# L100R to M103Y: single and paired mutations in a nanobody against an SseB C-terminal domain protein

The target is a bacterial enhanced serine sensitivity protein SseB C-terminal domain-containing protein, and the sequence used may be one domain of it.

Target sequence: MHVGLCPPSVPTDALVPALQALFTREPAVRAAYLVEMHRGAERSDVSLMLTLAVTKGSEERLVQLTSLELNSLSPPPAMAVSMTCVSPDAPPPEYCHHGIQFYGT

The binder is a nanobody of 117 residues, numbered sequentially along the chain shown.

Starting binder sequence: QVQLVESGGGLVQSGDSLRLSCTASGRTVSGFLLGWYRQAPGKRRELVADISSFGATNYADSVKGRFTISRDNTKDTVYLQMNSLKPEDTAVYYCNAFDLREIEDYWGKGTQVTVSS

The predicted pose of the binder on its target:
Amino acid sequence: MHVGLCPPSVPTDALVPALQALFTREPAVRAAYLVEMHRGAERSDVSLMLTLAVTKGSEERLVQLTSLELNSLSPPPAMAVSMTCVSPDAPPPEYCHHGIQFYGT
Amino acid sequence: QVQLVESGGGLVQSGDSLRLSCTASGRTVSGFLLGWYRQAPGKRRELVADISSFGATNYADSVKGRFTISRDNTKDTVYLQMNSLKPEDTAVYYCNAFDLREIEDYWGKGTQVTVSS
């Protein structure tokens, strides 16, 4: 069963600016990506994967801050948002290329 | 190849607690995104909670404050502590392990949780 990967199909006009504002205040965040994932039978399990490229040792703190920001959104994001971290010193994982980079370079 | 086996489901009354466990075998899942999904009859399967290899947790709004996901990488096991159970929590609960490097998705066969009023 193949996982489907694509850019977000739902509006990000609340989510992206809120996270950009947070990350501007957090130098440990070097980049951020959103990819929509379609998993499971007939790709019916749909979620966004938020990937943060953060400096080593800051993962737990940045995940907590980012989770708080996501939980403060009203209305909540239109689909579930899962989160992971990667090193900013390596190329982003291949799956990130199928979505958008909305922060950093 | 990863195989996932859930346990801990059952029939309980409203207000009760249950703890689900899911153990992976075949290879370590310490680097995977681990999660719990649920599906009630006639409904789509929905994410209940997931936890990254860095300990980042995400919860469905309907379970926030009542459910807690955790993982023990030494046992390749993910847990879901379910407190203050409600009849609407009745569902088959599925364990999921997602390999972000290979973009591979592994699912357990599910464990039934039934909450009576």

All structures and binding outcomes below are computed, not measured, and any of them may be mistaken.

## The site and the starting interface

The modelled site combines several kinds of surface. Target strands supply L5, M37, R39, D45, M49 and the run V81 to C85. Helices supply E59, E60, V63, S67, N71 and Y95, and loops add M1, H2, V3, G40, P76 and A80. Nonpolar side chains therefore lie close to charged ones, notably R39 and D45.

In the starting model, the binder's CDR3 covers the nonpolar part. F98 packs on target V3, M37 and R39; L100 on M49, T84 and Y95; I103 on V3 and Y95. Beside them, binder D105 forms a salt bridge with target R39 and a hydrogen bond to the backbone of G40, while N96 also hydrogen-bonds to R39.

CDR2 lies along the V81 to C85 strand and the neighbouring helix. D50 hydrogen-bonds to target S82, N58 to the backbone of V81, F54 packs on E59 and C85, and A56 packs on V63. The framework contributes Y37 to R39, R45 to D45, K64 to N71, and W107 against D45.

Each variant below is compared with the parent, meaning the best-ranked design at that point.

## D50N/L100R

The first variant changes two binder positions: D50N in CDR2 and L100R in CDR3. Of the two, the parent and the D50N/L100R variant, the better predicted binder is the parent, by a large margin, and it is retained. In the parent, D50 hydrogen-bonds to target S82 and L100 packs on M49, T84 and Y95. The variant's model is too uncertain for new contacts to be read. A likely factor is the positive charge that R100 brings to a mostly nonpolar contact, but D50N also removes a charge, and the two effects are not separated.

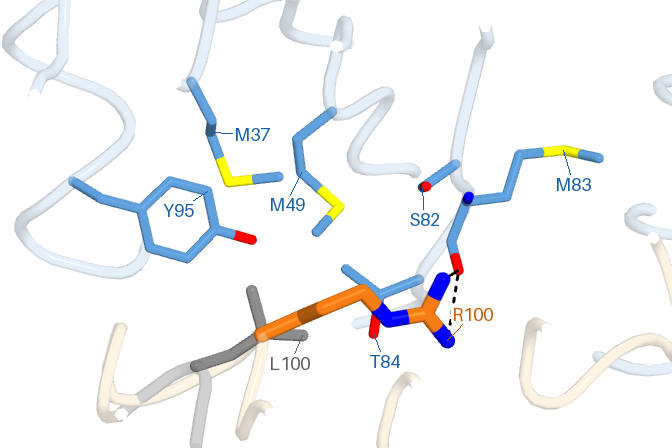
Close-up of L100R, with the old side chain in gray, the new one in orange and target residues M37, M49, S82, M83, T84 and Y95 in blue. Here and below, any dashes link polar atoms that lie close in one sampled model; the discussion ignores those that don't recur across predictions.

## F98Q

This mutation replaces the aromatic F98 of CDR3 with a polar amide. The F98Q variant has a predicted target affinity far lower than the parent's, and the parent stands. F98 packs on target V3, M37 and R39, whereas Q98 cannot be placed with confidence. The probable reason is polarity: glutamine is a poor substitute for a nonpolar side chain against V3 and M37.

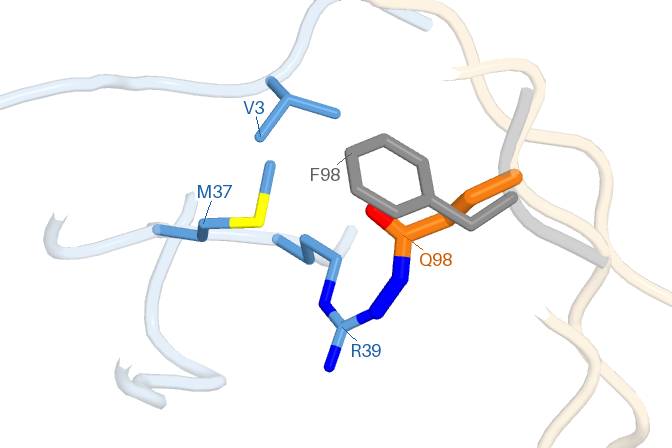
Close-up of F98Q with target residues V3, M37 and R39.

## I103D

Here a nonpolar CDR3 residue becomes acidic. If I103D is introduced, the predicted verdict for binding is impairment, plain though not among the largest, and the mutation is not kept. I103 packs on target V3 and Y95; D103 packs on L5 and Y95 instead. D105 gains a backbone-to-backbone hydrogen bond with M1, but the model loses the R45 salt bridge with D45, the N58 bond to the V81 backbone and the packing of F98 on R39. A negative charge among nonpolar target side chains plausibly accounts for the loss.

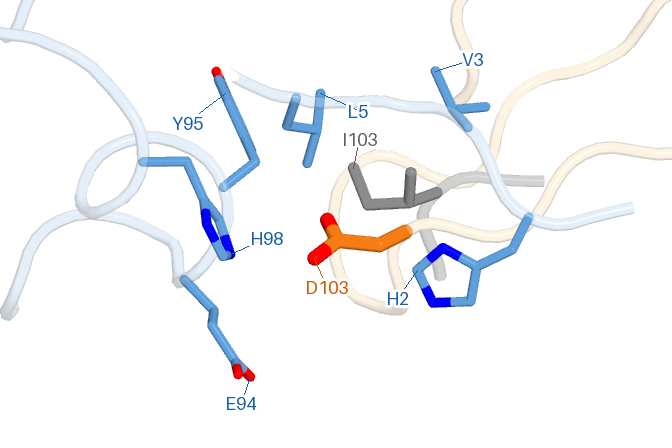
Close-up of I103D with target residues H2, V3, L5, E94, Y95 and H98.

## I103M

The same position now receives methionine, which is nonpolar, long and flexible. Of the two, the parent and the I103M variant, the better predicted binder is the variant, by a plain margin. It becomes the new parent, so M103 is carried forward. I103 touches target V3 and Y95; M103 packs on both and adds L5 and M37. Neighbouring L100 also gains packing on M37. The improvement probably reflects this wider nonpolar contact.

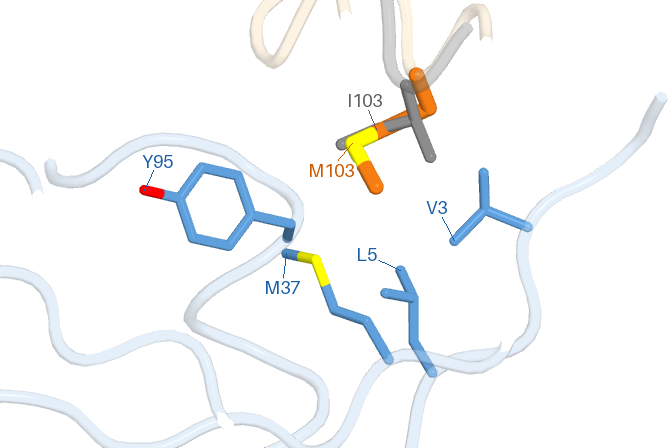
Close-up of I103M with target residues V3, L5, M37 and Y95.

## S52K

Position 52 is in CDR2, facing the target strand. The S52K variant has a predicted target affinity far lower than the parent's, and S52 is retained. The small serine makes only marginal contact with target M83 and T84. With lysine there, the model gives no dependable placement. A long, charged side chain may be hard to accommodate where a small one sits so close to the target.

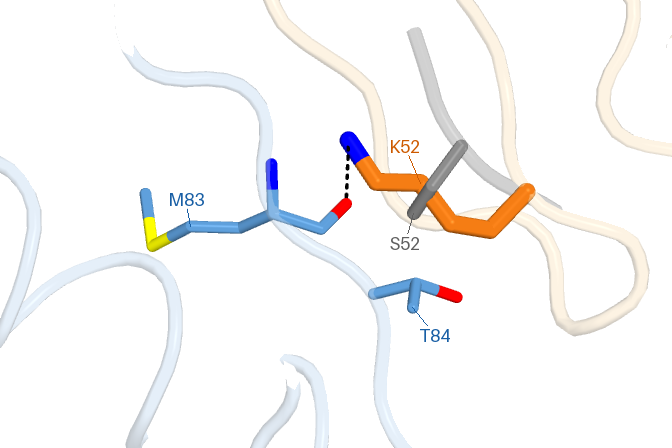
Close-up of S52K with target residues M83 and T84.

## S52Y

This mutation puts a large aromatic residue at the same CDR2 position. If S52Y is introduced, the predicted verdict for binding is strong impairment, and the parent is unchanged. Y52 does gain contacts, packing on target S82 and hydrogen-bonding to it, and F54 adds packing on V63. In exchange, D50 loses its own bond to S82, R45 its salt bridge with D45, and A56 its packing on V63. Size is the likely problem, since the bulky ring appears to displace established contacts.

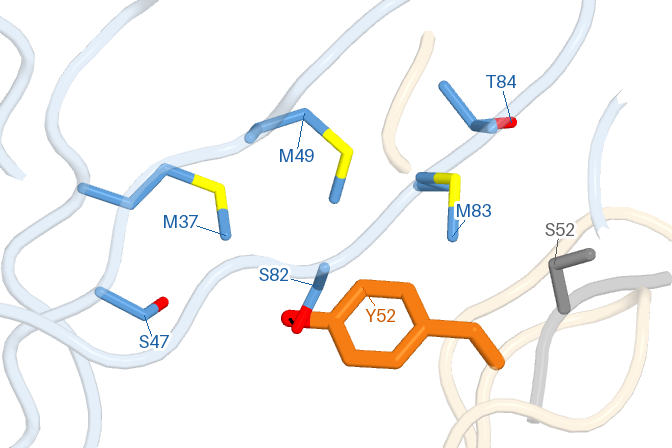
Close-up of S52Y with target residues M37, S47, M49, S82, M83 and T84.

## N58T/F98M

Two mutations are combined: N58T at the end of CDR2 and F98M in CDR3. Of the two, the parent and the N58T/F98M variant, the better predicted binder is neither; they rank about the same, and the parent is kept. T58 retains the hydrogen bond to the backbone of target V81 but loses N58's packing on that residue. M98 packs on V3, M37 and R39, just as F98 does. Elsewhere, M103 and D105 gain backbone-to-backbone bonds with V3 and M1, while L100 loses packing on M37 and M49. Methionine probably serves at 98 because it, too, is nonpolar, though the pair cannot show what each mutation contributes.

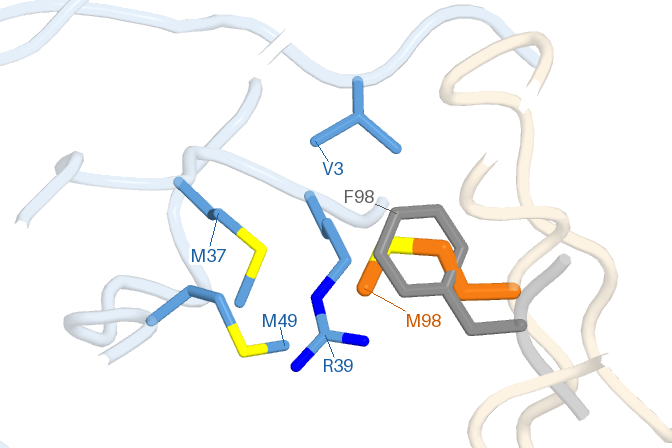
Close-up of F98M, from the N58T/F98M pair, with target residues V3, M37, R39 and M49.

## M103T

Threonine replaces the methionine now present in CDR3. The M103T variant has a predicted target affinity far lower than the parent's, and M103 stays. M103 packs on target V3, L5, M37 and Y95. T103 only grazes M1, H2, V3 and Y95, and L100 loses its packing on M37. Threonine is shorter and more polar, so it probably leaves much of this nonpolar surface uncovered.

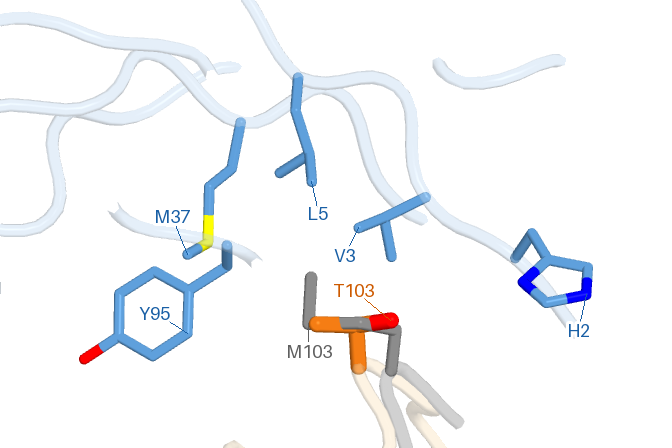
Close-up of M103T with target residues H2, V3, L5, M37 and Y95.

## D50F

This CDR2 mutation exchanges an acidic side chain for a large aromatic one. If D50F is introduced, the predicted verdict for binding is strong impairment, and D50 is retained. D50 hydrogen-bonds to target S82; F50 has no reliably modelled position. Phenylalanine's side chain cannot form that hydrogen bond, and this loss is a reasonable, if partial, explanation.

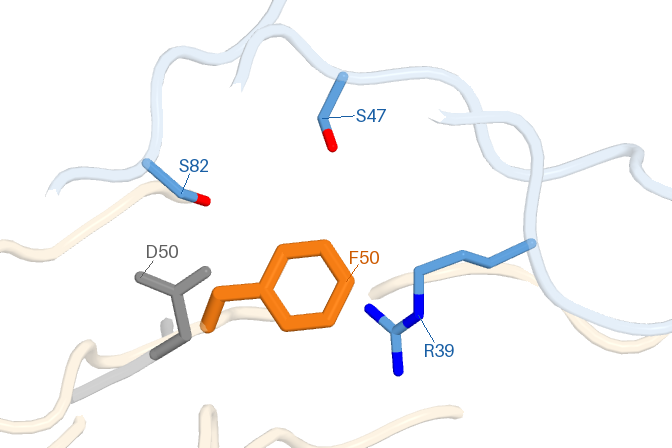
Close-up of D50F with target residues R39, S47 and S82.

## F98Y

Tyrosine keeps the aromatic ring of F98 and adds a hydroxyl. Of the two, the parent and the F98Y variant, the better predicted binder is the parent, by a large margin, and F98 remains. Y98 still packs on target V3, M37 and R39, and D105 gains contacts with M1 and V3. However, R45 loses its salt bridge with D45, L100 its packing on M37, and M103 its packing on V3. The added polarity may be unwelcome here, but the contacts alone do not explain so large a drop.

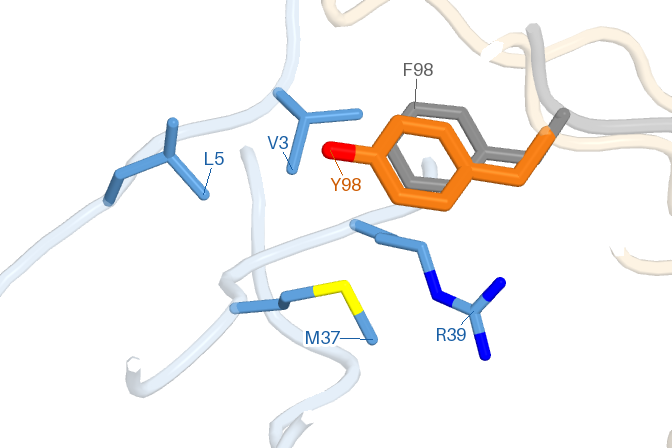
Close-up of F98Y with target residues V3, L5, M37 and R39.

## A56M

A small CDR2 residue is enlarged. The A56M variant has a predicted target affinity far lower than the parent's, and A56 is kept. A56 packs on target V63 and M83, while M56 retains only M83. In CDR3, L100 and M103 both lose packing on M37. Methionine is nonpolar like alanine, so its greater size is the more likely difficulty.

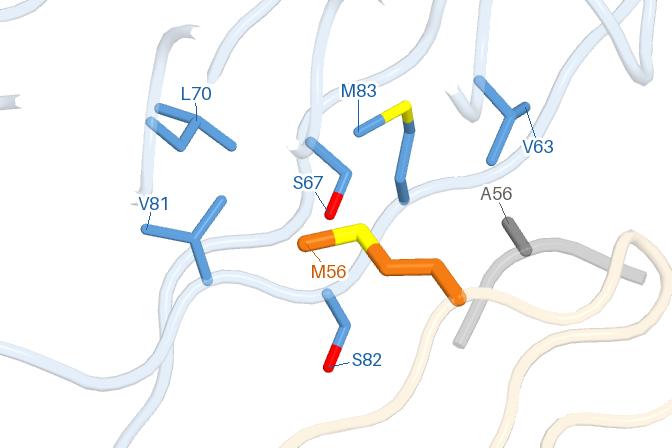
Close-up of A56M with target residues V63, S67, L70, V81, S82 and M83.

## F98M

Methionine at position 98 is now tested without N58T. If F98M is introduced, the predicted verdict for binding is no real change, and the parent stands. M98 again packs on target V3, M37 and R39. Backbone-to-backbone bonds form from M103 to V3 and from D105 to M1, while L100 loses M37 and Y95, and M103 loses M37. These gains and losses may roughly cancel, with one nonpolar side chain standing in for another at position 98.

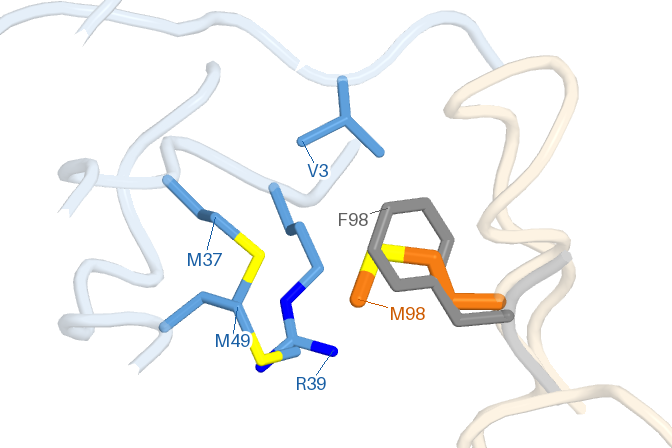
Close-up of F98M alone, with target residues V3, M37, R39 and M49.

## N58Y

At the end of CDR2, a polar amide gives way to a large aromatic side chain. Of the two, the parent and the N58Y variant, the better predicted binder is the variant, by a large margin. It becomes the parent, with Y58 carried forward beside M103. N58 hydrogen-bonds to the backbone of target V81 and packs on that residue. Y58 gives up both contacts in this model and packs on A80. The aromatic ring may suit this nonpolar stretch of the target, but the short contact list does not account for the size of the gain.

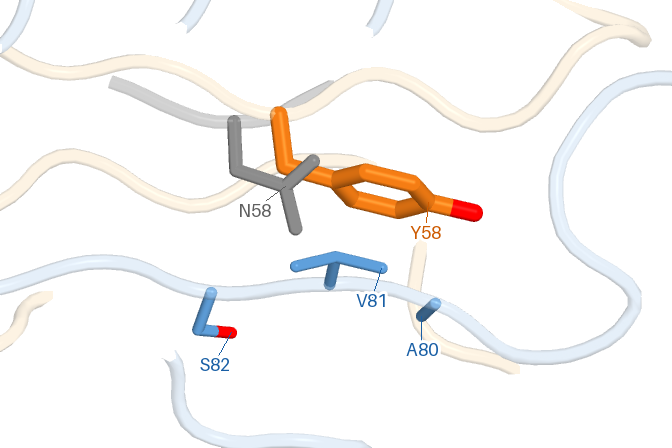
Close-up of N58Y with target residues A80, V81 and S82.

## F98Y in the Y58 background

Tyrosine returns to position 98, now beside Y58. The F98Y variant has a predicted target affinity far lower than the parent's, and F98 stays. Y98 keeps target V3 and M37 but loses R39. L33 gains packing on M49, S52 on T84, and the M103 backbone a hydrogen bond to H2. Against these, D61 loses P76, L100 loses M37 and M103 loses V3. As before, the hydroxyl's polarity is a plausible cause in a region where nonpolar contact dominates.

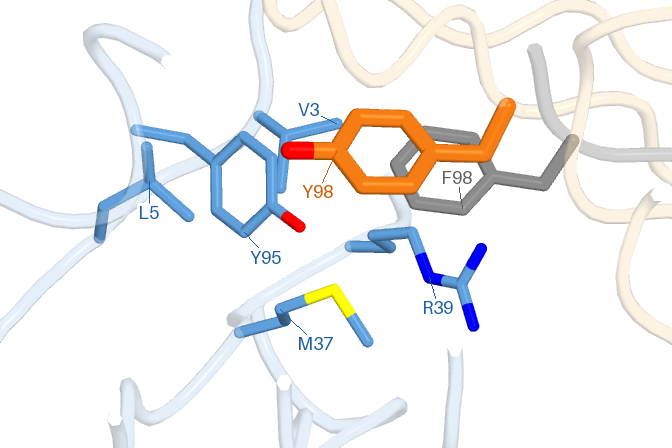
Close-up of F98Y in the Y58 background with target residues V3, L5, M37, R39 and Y95.

## D105M

This mutation removes the acidic side chain near the end of CDR3. If D105M is introduced, the predicted verdict for binding is strong impairment, and D105 is retained. D105 forms a salt bridge with target R39 and a hydrogen bond to the backbone of G40. M105 packs on M1, V3 and R39 but makes neither polar contact, and N96 also loses its bond to R39. The missing negative charge opposite R39 is the likeliest reason.

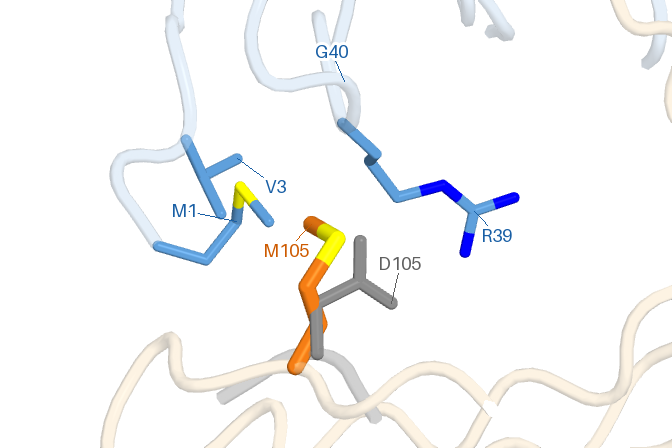
Close-up of D105M with target residues M1, V3, R39 and G40.

## F54D/D105P

One mutation makes CDR2 position 54 acidic; the other replaces D105 with proline. Of the two, the parent and the F54D/D105P variant, the better predicted binder is the parent, by a large margin, and neither mutation is kept. F54 packs on target E59, V63 and C85, and D105 pairs with R39. In the variant, the binder adopts a different pose, with D54 near the like-charged E60 and P105 against L68. Repulsion at 54 and the lost charge at 105 could both contribute, but their shares cannot be separated.

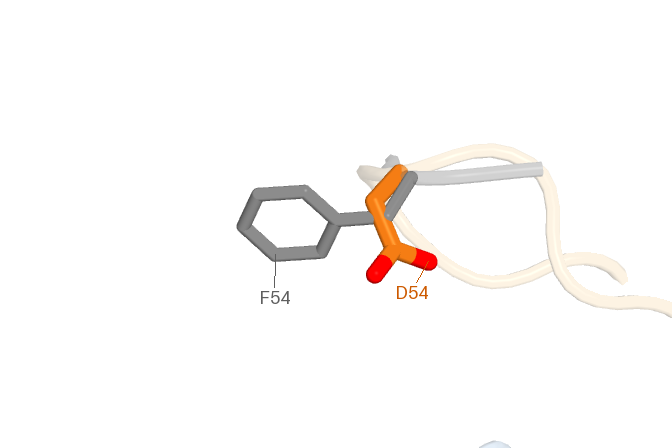
Close-up of F54D, with the old binder laid onto the new pose and no target residue close enough to be drawn.

## F32W/F98L

F32W lies in CDR1 and F98L in CDR3. If F32W/F98L is introduced, the predicted verdict for binding is improvement, of plain size, and both mutations enter the new parent. Neither F32 nor W32 has a steady target contact. L98 packs only on target M37, whereas F98 also reaches V3 and R39. M103 and D105 gain backbone-to-backbone bonds with V3 and M1, and E104 packs on H2, while L100 loses M37 and M49. Leucine keeps position 98 nonpolar, which fits the site, but the gain belongs to the pair and cannot be assigned to either mutation.

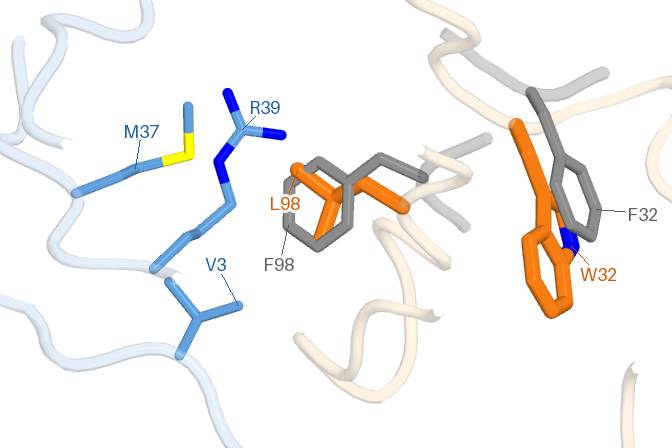
Close-up of F98L and F32W with target residues V3, M37 and R39.

## M103Y

Tyrosine replaces methionine at position 103. The M103Y variant has a predicted target affinity plainly lower than the parent's, and M103 is kept. Y103 retains the backbone bond with target V3 and packing on L5 and Y95. It adds E94 and a side-chain hydrogen bond to the backbone of Y95, but loses packing on V3 and M37. The bulkier, more polar side chain seems a poorer match for this nonpolar surface, despite its new bond.

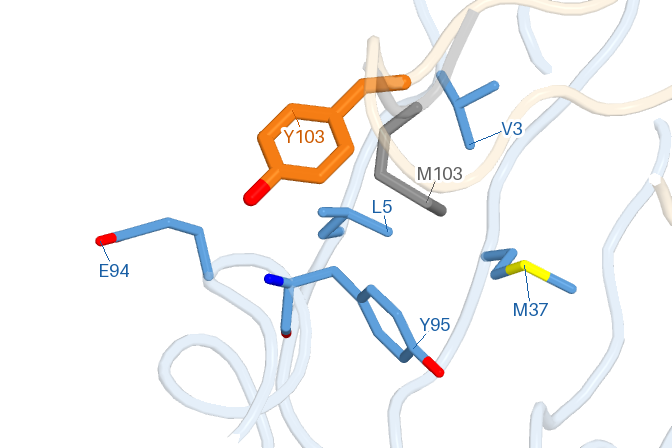
Close-up of M103Y with target residues V3, L5, M37, E94 and Y95.

## The final design

The best-ranked design is the F32W/F98L variant, which carries F32W, N58Y, F98L and I103M relative to the start. Its predicted binding is far better than that of the starting nanobody, and its interface is modelled with confidence.

Final binder sequence: QVQLVESGGGLVQSGDSLRLSCTASGRTVSGWLLGWYRQAPGKRRELVADISSFGATYYADSVKGRFTISRDNTKDTVYLQMNSLKPEDTAVYYCNALDLREMEDYWGKGTQVTVSS

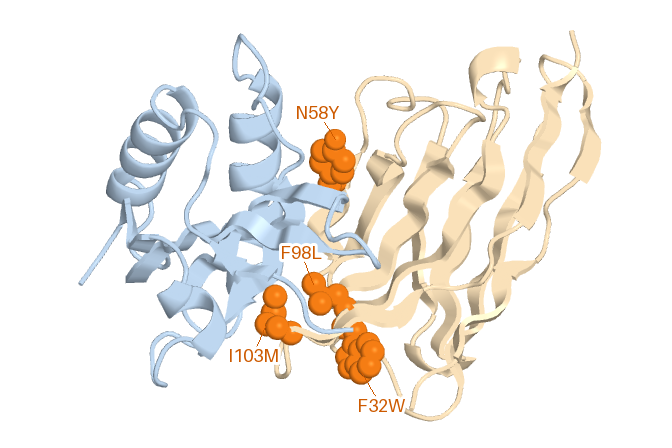
The whole final complex, with the target in pale blue, the binder in pale orange and the side chains that differ from the start as orange spheres.

## What this target wants from a binder

The predictions favor a nonpolar CDR3 surface against target V3, L5, M37 and Y95. Position 103 is its clearest element: methionine ranks above isoleucine, and aspartate, threonine and tyrosine all rank below the parent in which they are tested. Position 98 also calls for a nonpolar side chain. Phenylalanine and methionine are about equal, leucine is accepted alongside F32W, and glutamine and tyrosine are strongly disfavored. Leucine at 100 fits the same pattern, although L100R is tested only together with D50N.

Beside this surface, an acidic residue at 105 is favored opposite target R39. D105M supports this on its own; D105P, coupled to F54D, adds only weaker evidence.

In CDR2, the predictions favor small residues at 52 and 56, where every larger replacement tried is heavily penalized. They also favor keeping D50, which bonds to target S82, and a large aromatic at 58, near A80 and V81. An acidic residue at 54 looks unwise near target E59 and E60, though that too rests on a paired variant. Overall, the features to avoid are polar or charged side chains facing the nonpolar patch, bulk where CDR2 runs close to the strand, and loss of the negative charge that meets R39.